# Mutating a minibinder against a bacterial rhodanese domain

The starting design is a 74-residue helical minibinder that rests its second and third helices against a bacterial rhodanese domain-containing protein. All structures and outcomes here come from computation, and none from an assay.

Target sequence: MSNFLFVLSKDDNEALTRCCQFAKIAHSKGHHVDMFFIDGGVAWANKKRDFDTKTVTGDCPNDYLPYIVENEIKIGICTPCAKNRNMDEAKFFSNMQLDGGPHLIDMATEAKVFNF

Starting binder: NNLPPEVQRVLARAREAAAQAKSQRLTQEEFDKESDRLIQRIVELLKQPGGPSQAQRDRYFEAFFDVFMEGLDQ

The two are predicted to dock like this:
């Protein structure tokens, strides 16, 4: 068992898809998983967005994100990033919460980190 | 393991990169760039008319994650 941290920094459909896919794989193999959205990635903290657009490999965020939500894998949403983009917490998925850089750094020091 | 030779070569490099990151022979930034490059190679190897099947996509990316874990356990 290892600790994993998957960080999404891009407002990019393929980046979100890969991020969620790897988080699902790690969690399904019995590892501890945390996630964190920063910069442009916070735009995905909006359950009203389109999660069904397929990537070049034919998958989409909805192939993996429901697993992330159902298993309550925590996703920290960068507070200054979200504020700068006027993000609406009412549109967050149930496993998403505003969080800050100090906590991100603490998690990163104790986890294997993948950046997307 | 019956994955195509080109996929196996990507997996071997992924195992090596993870081992290098574990031993601090790569910085986080260098590991991120290499990981991204290798993930894009898997995407390229999955491209086909009509797209890959879900089973083929799952086999490739799960194998990729597995060899990463092997390298990180070095």
């Amino acid at each position: 068992m290892s600790n994993f941290l998957f960080v999404l920094s891009k407002d990019d459909n393929e980046a979100l898809t890969r991020c969620c896919q790897f988080a699902k794989i790690a969690h399904s193999k019995g590892h501890h998983v945390d996630m964190f959205f920063i910069d442009g990635g916070v735009a995905w903290a909006n359950k009203k967005r389109d999660f069904d657009t397929k990537t070049v490999t034919g998958d989409c965020p909805n192939d993996y994100l429901p697993y992330i939500v159902e298993n309550e894998i925590k996703i920290g949403i960068c507070t200054p990033c979200a504020k700068n983009r006027n993000m609406d917490e009412a549109k967050f998925f149930s496993n998403m919460q505003l969080d800050g850089g100090p906590h991100l750094i603490d998690m990163a020091t104790e986890a294997k980190v993948f950046n997307f | 393991n019956n994955l195509p030779p080109e996929v196996q070569r990507v997996l071997a490099r992924a195992r090596e990169a993870a081992a290098q990151a574990k031993s601090q022979r790569l910085t986080q930034e260098e590991f991120d760039k290499e990981s991204d490059r290798l993930i894009q190679r898997i995407v390229e190897l999955l491209k086909q008319p009509g797209g890959p099947s879900q089973a083929q996509r799952d086999r490739y990316f799960e194998a990729f994650f597995d060899v990463f874990m092997e390298g990180l356990d070095q």

Binder F61, F64, F65, F68 and M69 line a largely hydrophobic target surface that includes F4, F22, I25 and F114. Binder V43, L46, K47, P52 and R57 gather around the target loop bearing V56 and T57. Each candidate is compared with the parent sequence, meaning the best design so far.

## D66W

Binder D66, on helix 3, forms a salt bridge with target K29. Is D66W expected to be affinity-enhancing or affinity-reducing?

It is expected to be strongly reducing, and no reliable pose emerges. Tryptophan removes the charge and adds a bulky ring, either of which could be responsible.

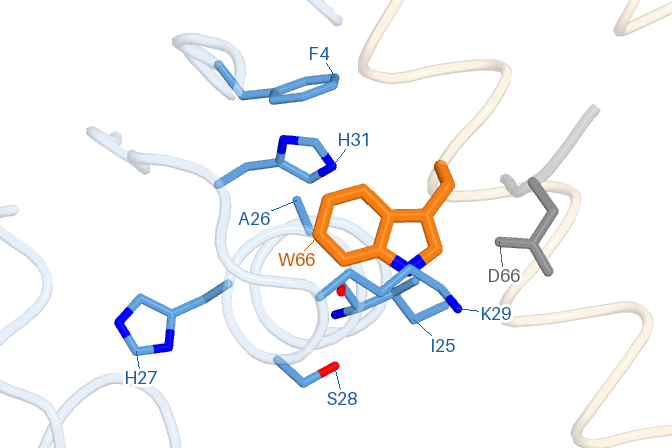
D66W laid onto the parent's pose near target I25, K29 and H31, with the old side chain gray, the new one orange and target residues blue. Throughout, dashed lines are the polar contacts of just the one model drawn; the description keeps to bonds found in a majority of the models.

## D66E

Glutamate keeps the charge that pairs binder D66 with target K29 but reaches farther. Is the D66E variant predicted to bind more strongly?

No, it appears comparable, and the parent stays. E66 makes no lasting target contact. Binder F31 gains target F114, while binder F65 trades target K29 and H31 for F6 and F22. The salt bridge seems dispensable, which points toward bulk as tryptophan's problem.

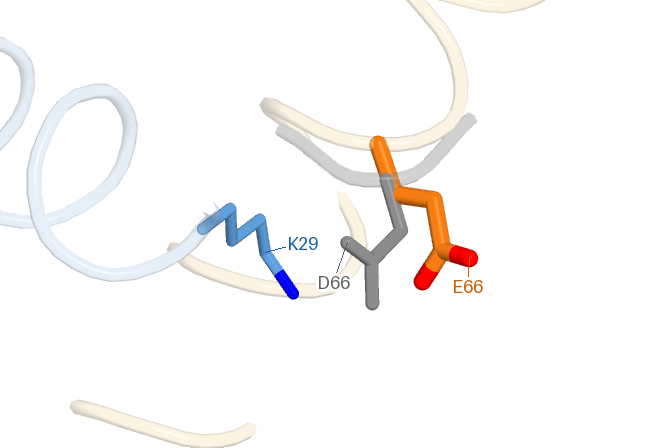
D66E with target K29.

## P52Q

Binder P52 sits in the loop between helices 2 and 3, against target T57. If I introduce P52Q, does predicted binding go down?

Yes, it drops, although Q52 still touches target T57 and adds a hydrogen bond to the backbone of V56. Proline's rigidity may be worth more to this loop than the new bond.

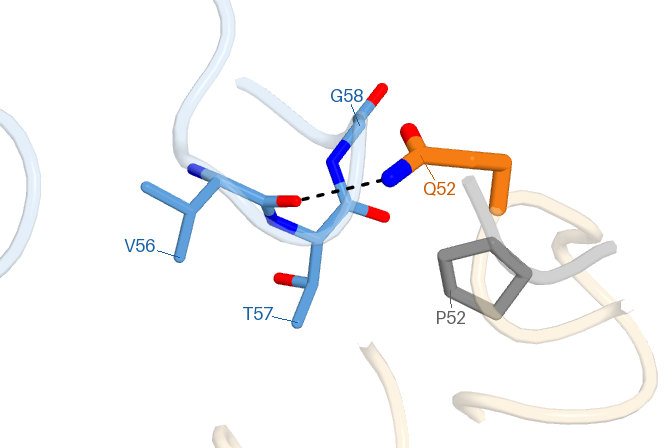
P52Q with target V56, T57 and G58.

## F65L

Binder F65, on helix 3, nestles among target F4, I25, A26, K29 and H31. Is F65L expected to raise or lower affinity?

It is expected to lower it sharply, leaving the placement uncertain. Leucine is hydrophobic too, but probably cannot fill the space as a broad phenyl ring does.

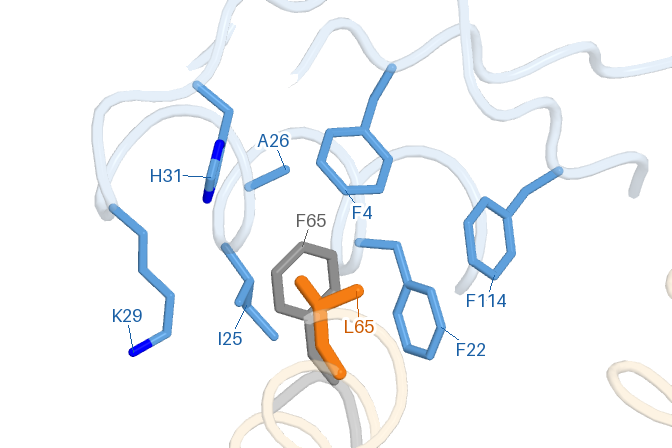
F65L with target F4, F22, I25, A26, K29 and H31.

## R57A

Binder R57, on helix 3, lies against target T57 and D59, hydrogen bonding to the backbone of the first and forming a salt bridge with the second. Is R57A predicted to bind more strongly?

No, it appears to bind far more weakly, with no dependable pose. Alanine can make neither polar interaction, so an anchor on the target loop is probably lost.

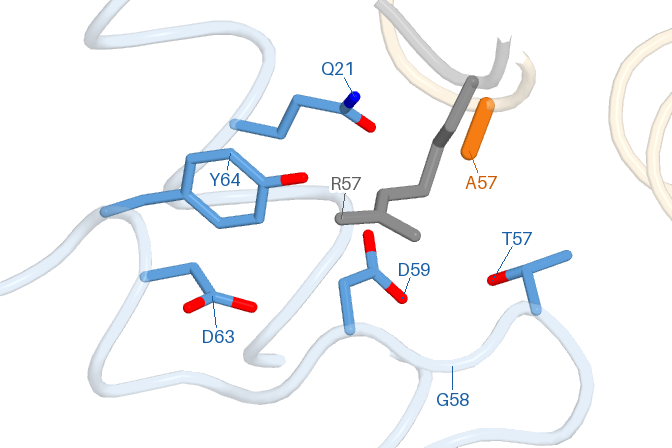
R57A with target T57, G58, D59 and D63.

## P52E

Glutamate puts a charge where binder P52 meets target T57. Does predicted binding fall with P52E?

Yes, it falls. E52 keeps the contact with target T57, and binder D73 gains a salt bridge to target K112. As with glutamine, losing proline's restraint on the loop is a plausible cause.

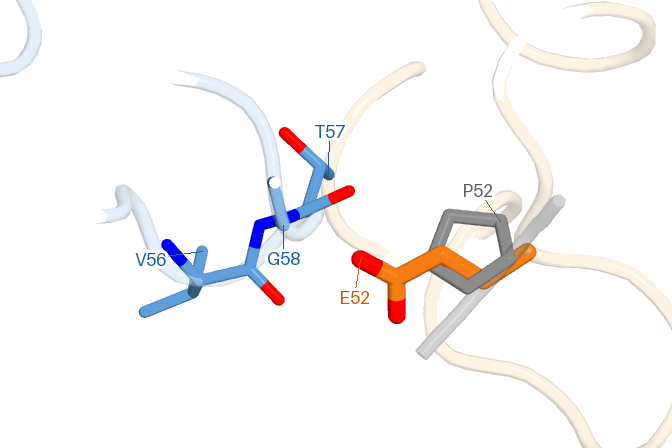
P52E with target V56, T57 and G58.

## F61Y

Binder F61, on helix 3, presses against R18, Q21 and F22 of a target helix. Is F61Y expected to enhance or reduce affinity?

A large reduction is expected, and the binder finds no convincing position. Tyrosine adds only a hydroxyl, suggesting a snug site that accommodates polar groups poorly.

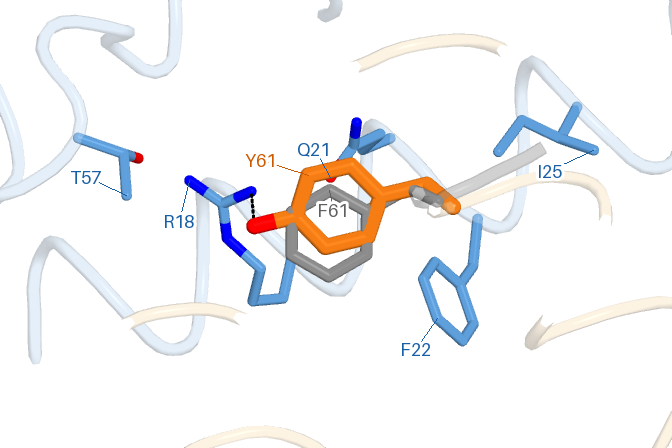
F61Y with target R18, Q21, F22 and I25.

## V43F

Binder V43, on helix 2, touches target T57. Is the V43F variant predicted to bind more tightly?

No, it appears much weaker, and its pose is unresolved. The ring is probably too large for the gap between this helix and the target loop.

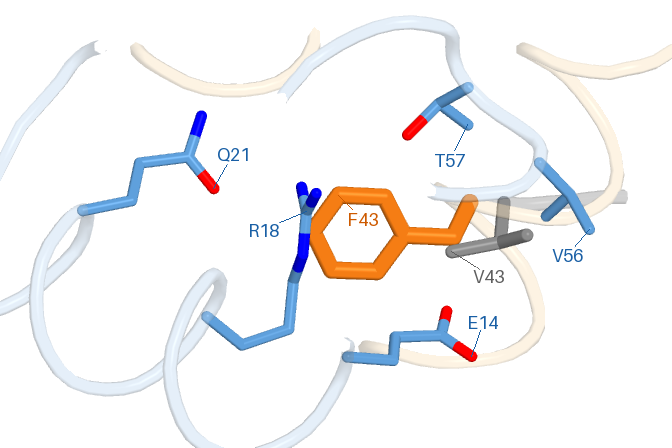
V43F laid onto the parent's pose near target R18, V56 and T57.

## E30M

Binder E30, on helix 2, has no persistent contact with the target. If I introduce E30M, does predicted binding go down?

No, it goes up, and E30M joins the parent sequence. M30 makes no persistent contact either, but its neighbor F31 now meets target F114. That contact also appeared with D66E without a net gain, so it does not fully explain the result.

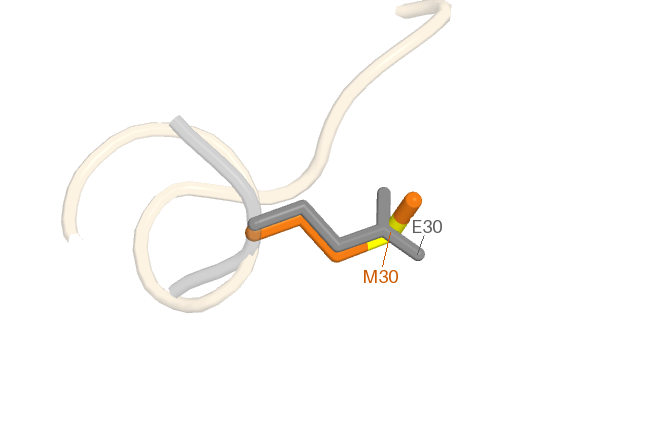
E30M, with no target residue close enough to draw.

## I39M

Binder I39, on helix 2, rests on target R18 and F22. Is I39M expected to be affinity-enhancing or affinity-reducing?

It is expected to be strongly reducing. M39 keeps target F22 and reaches F116 but leaves R18. A long, flexible side chain may fit less well here than a compact one.

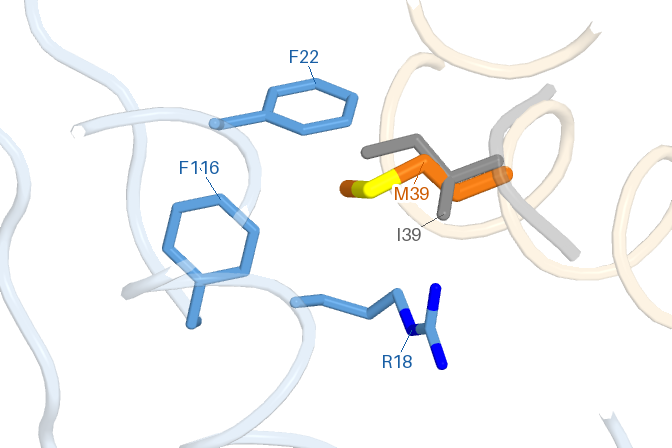
I39M with target R18, F22 and F116.

## K47F

Binder K47, late in helix 2, lies against target V56. Is K47F predicted to bind more strongly?

No, it appears far weaker, and no trustworthy pose is found. Although valine is a hydrophobic partner, a rigid ring may suit this edge less than a flexible lysine whose charge can face water.

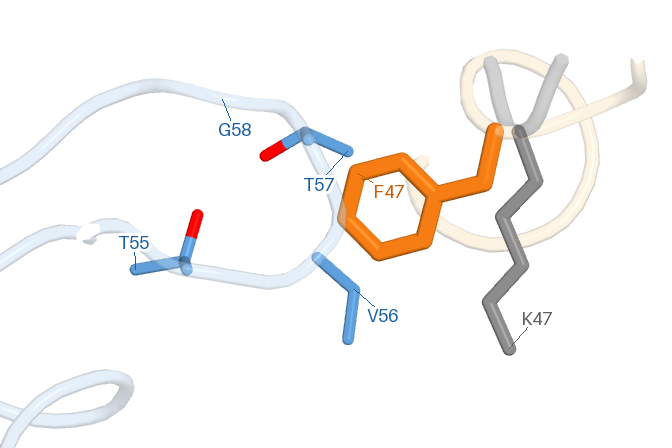
K47F laid onto the parent's pose near target T55, V56 and T57.

## D66W on the E30M parent

Binder D66 still pairs with target K29 in this parent. Does D66W lower predicted binding here?

Yes, it drops steeply, again without a reliable pose. Since glutamate was tolerated without the salt bridge, the large ring remains the likelier culprit.

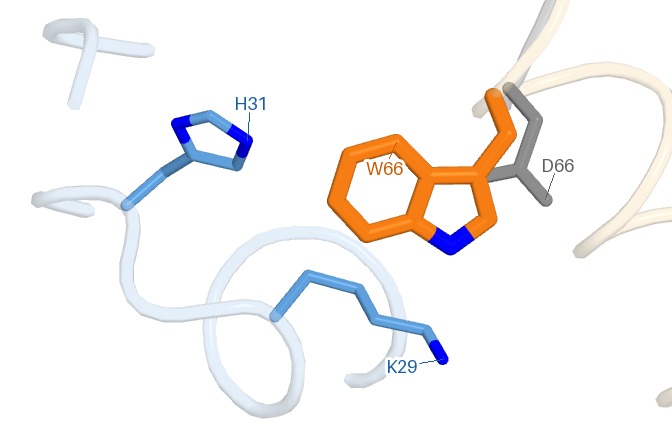
D66W with target K29 and H31.

## F65H

Histidine offers a different ring where binder F65 contacts target F4, I25, A26, K29 and H31. Is F65H expected to raise or lower affinity?

It is expected to lower it greatly, and the placement becomes uncertain. Histidine is smaller and more polar. Taken with leucine, this suggests the site needs both size and hydrophobicity.

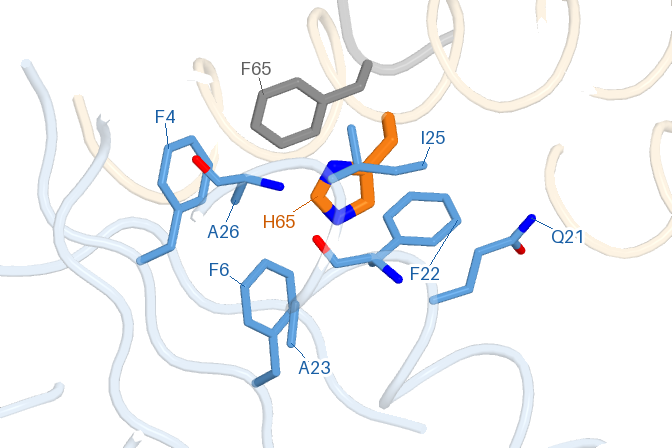
F65H laid onto the parent's pose near target F4, F22, I25 and A26.

## F61E

This mutation puts an acid where binder F61 touches target R18, Q21 and F22. Is F61E predicted to bind more strongly?

No, it appears far weaker, with no settled pose. Glutamate could in principle pair with target R18, but it gives up the ring's packing. Like tyrosine, it brings polarity to a site that seems to disfavor it.

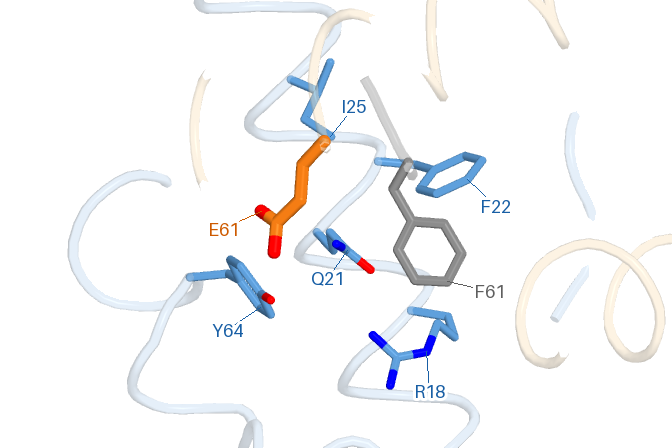
F61E with target R18, Q21, F22 and Y64.

## Q56E

Binder Q56, early in helix 3, makes no lasting target contact. If I introduce Q56E, does predicted binding go down?

No, it rises greatly, and Q56E is carried forward alongside E30M. E56 makes no lasting contact either, but the pose shifts along the target's final strand. Binder Q24 now hydrogen bonds to the backbone of target V113, binder Q28 moves from V113 to the backbone of N115, and binder T27 meets target F114. Binder D32 loses its hydrogen bond to target N115.

These new backbone bonds may underlie the gain, though the contacts do not show how the distant mutation brings them about.

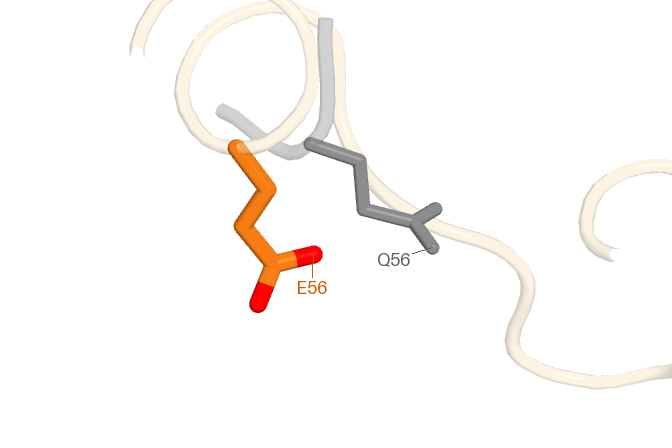
Q56E, with no target residue close enough to draw.

## I39M on the E30M/Q56E parent

In the shifted pose, binder I39 touches target R18 and T57. Is I39M now expected to enhance or reduce affinity?

A large reduction is expected again, this time with no dependable pose. Methionine's length seems awkward in either arrangement.

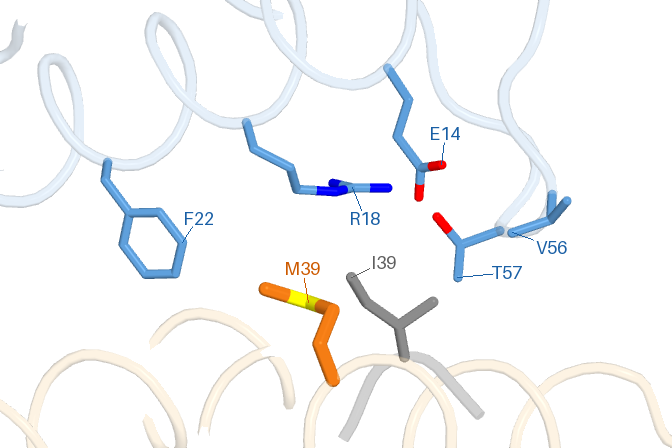
I39M laid onto the parent's pose near target R18, F22 and T57.

## S35L

Binder S35, on helix 2, has no persistent target partner. Is the S35L variant predicted to bind more strongly?

No, it appears much weaker. L35 reaches target F114, but the pose shifts. Binder D32 regains target N115 and binder I39 regains target F22, while the backbone bonds from binder Q24 and Q28 disappear, as does binder T27's contact with target F114. The added bulk probably pushes the helix out of its favored alignment.

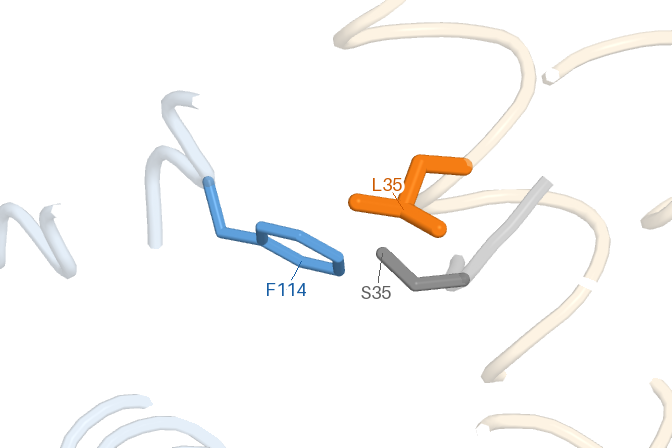
S35L with target F114, the parent binder laid onto the new pose.

## I39D

Aspartate brings a charge to where binder I39 meets target R18 and T57. Does predicted binding go down with I39D?

Yes, it drops, though less severely than with methionine. D39 keeps target T57 and forms a salt bridge with R18, but also sits near the negative E14. Repulsion and the cost of shedding water may outweigh the new pairing.

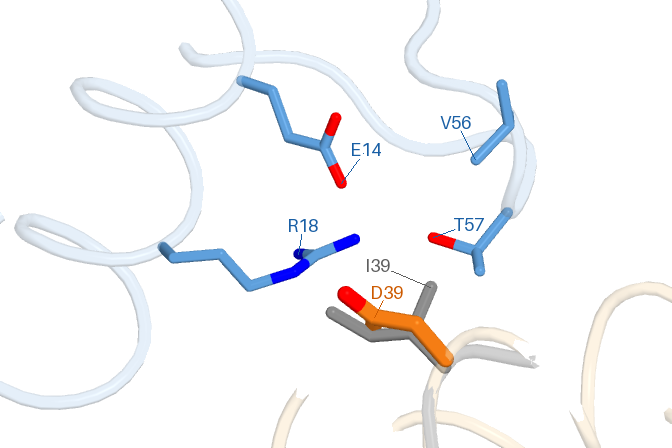
I39D with target E14, R18, V56 and T57.

## What this target wants from a binder

The best design is E30M/Q56E, which has a confidently modelled interface and is predicted to bind far better than the start.

Final binder: NNLPPEVQRVLARAREAAAQAKSQRLTQEMFDKESDRLIQRIVELLKQPGGPSQAERDRYFEAFFDVFMEGLDQ

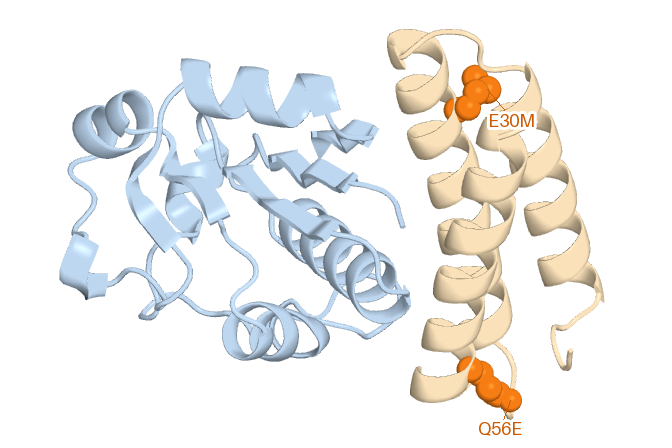
The final complex, with the target pale blue, the binder pale orange and the side chains that differ from the start as orange spheres.

The predictions favor phenylalanine at binder positions 61 and 65, against the target helix carrying R18, F22 and I25. Smaller or more polar replacements fare badly. Binder F31, F64, F68 and M69, not mutated here, extend this hydrophobic contact across target F4, F22, F114 and F116.

Around target V56 and T57, they favor compact I39 and V43, rigid P52, flexible K47 and an arginine at 57 that bonds to the backbone. Position 66 accepts either acid. Along the target's final strand, they favor the alignment in which binder Q24 and Q28 bond to the backbone of V113 and N115, with a small residue at binder position 35.

They disfavor added bulk at binder positions 35, 43, 47 and 66, and methionine or aspartate at 39. A new direct contact is no guarantee of improvement, and both predicted gains come from positions that make no lasting contact with the target.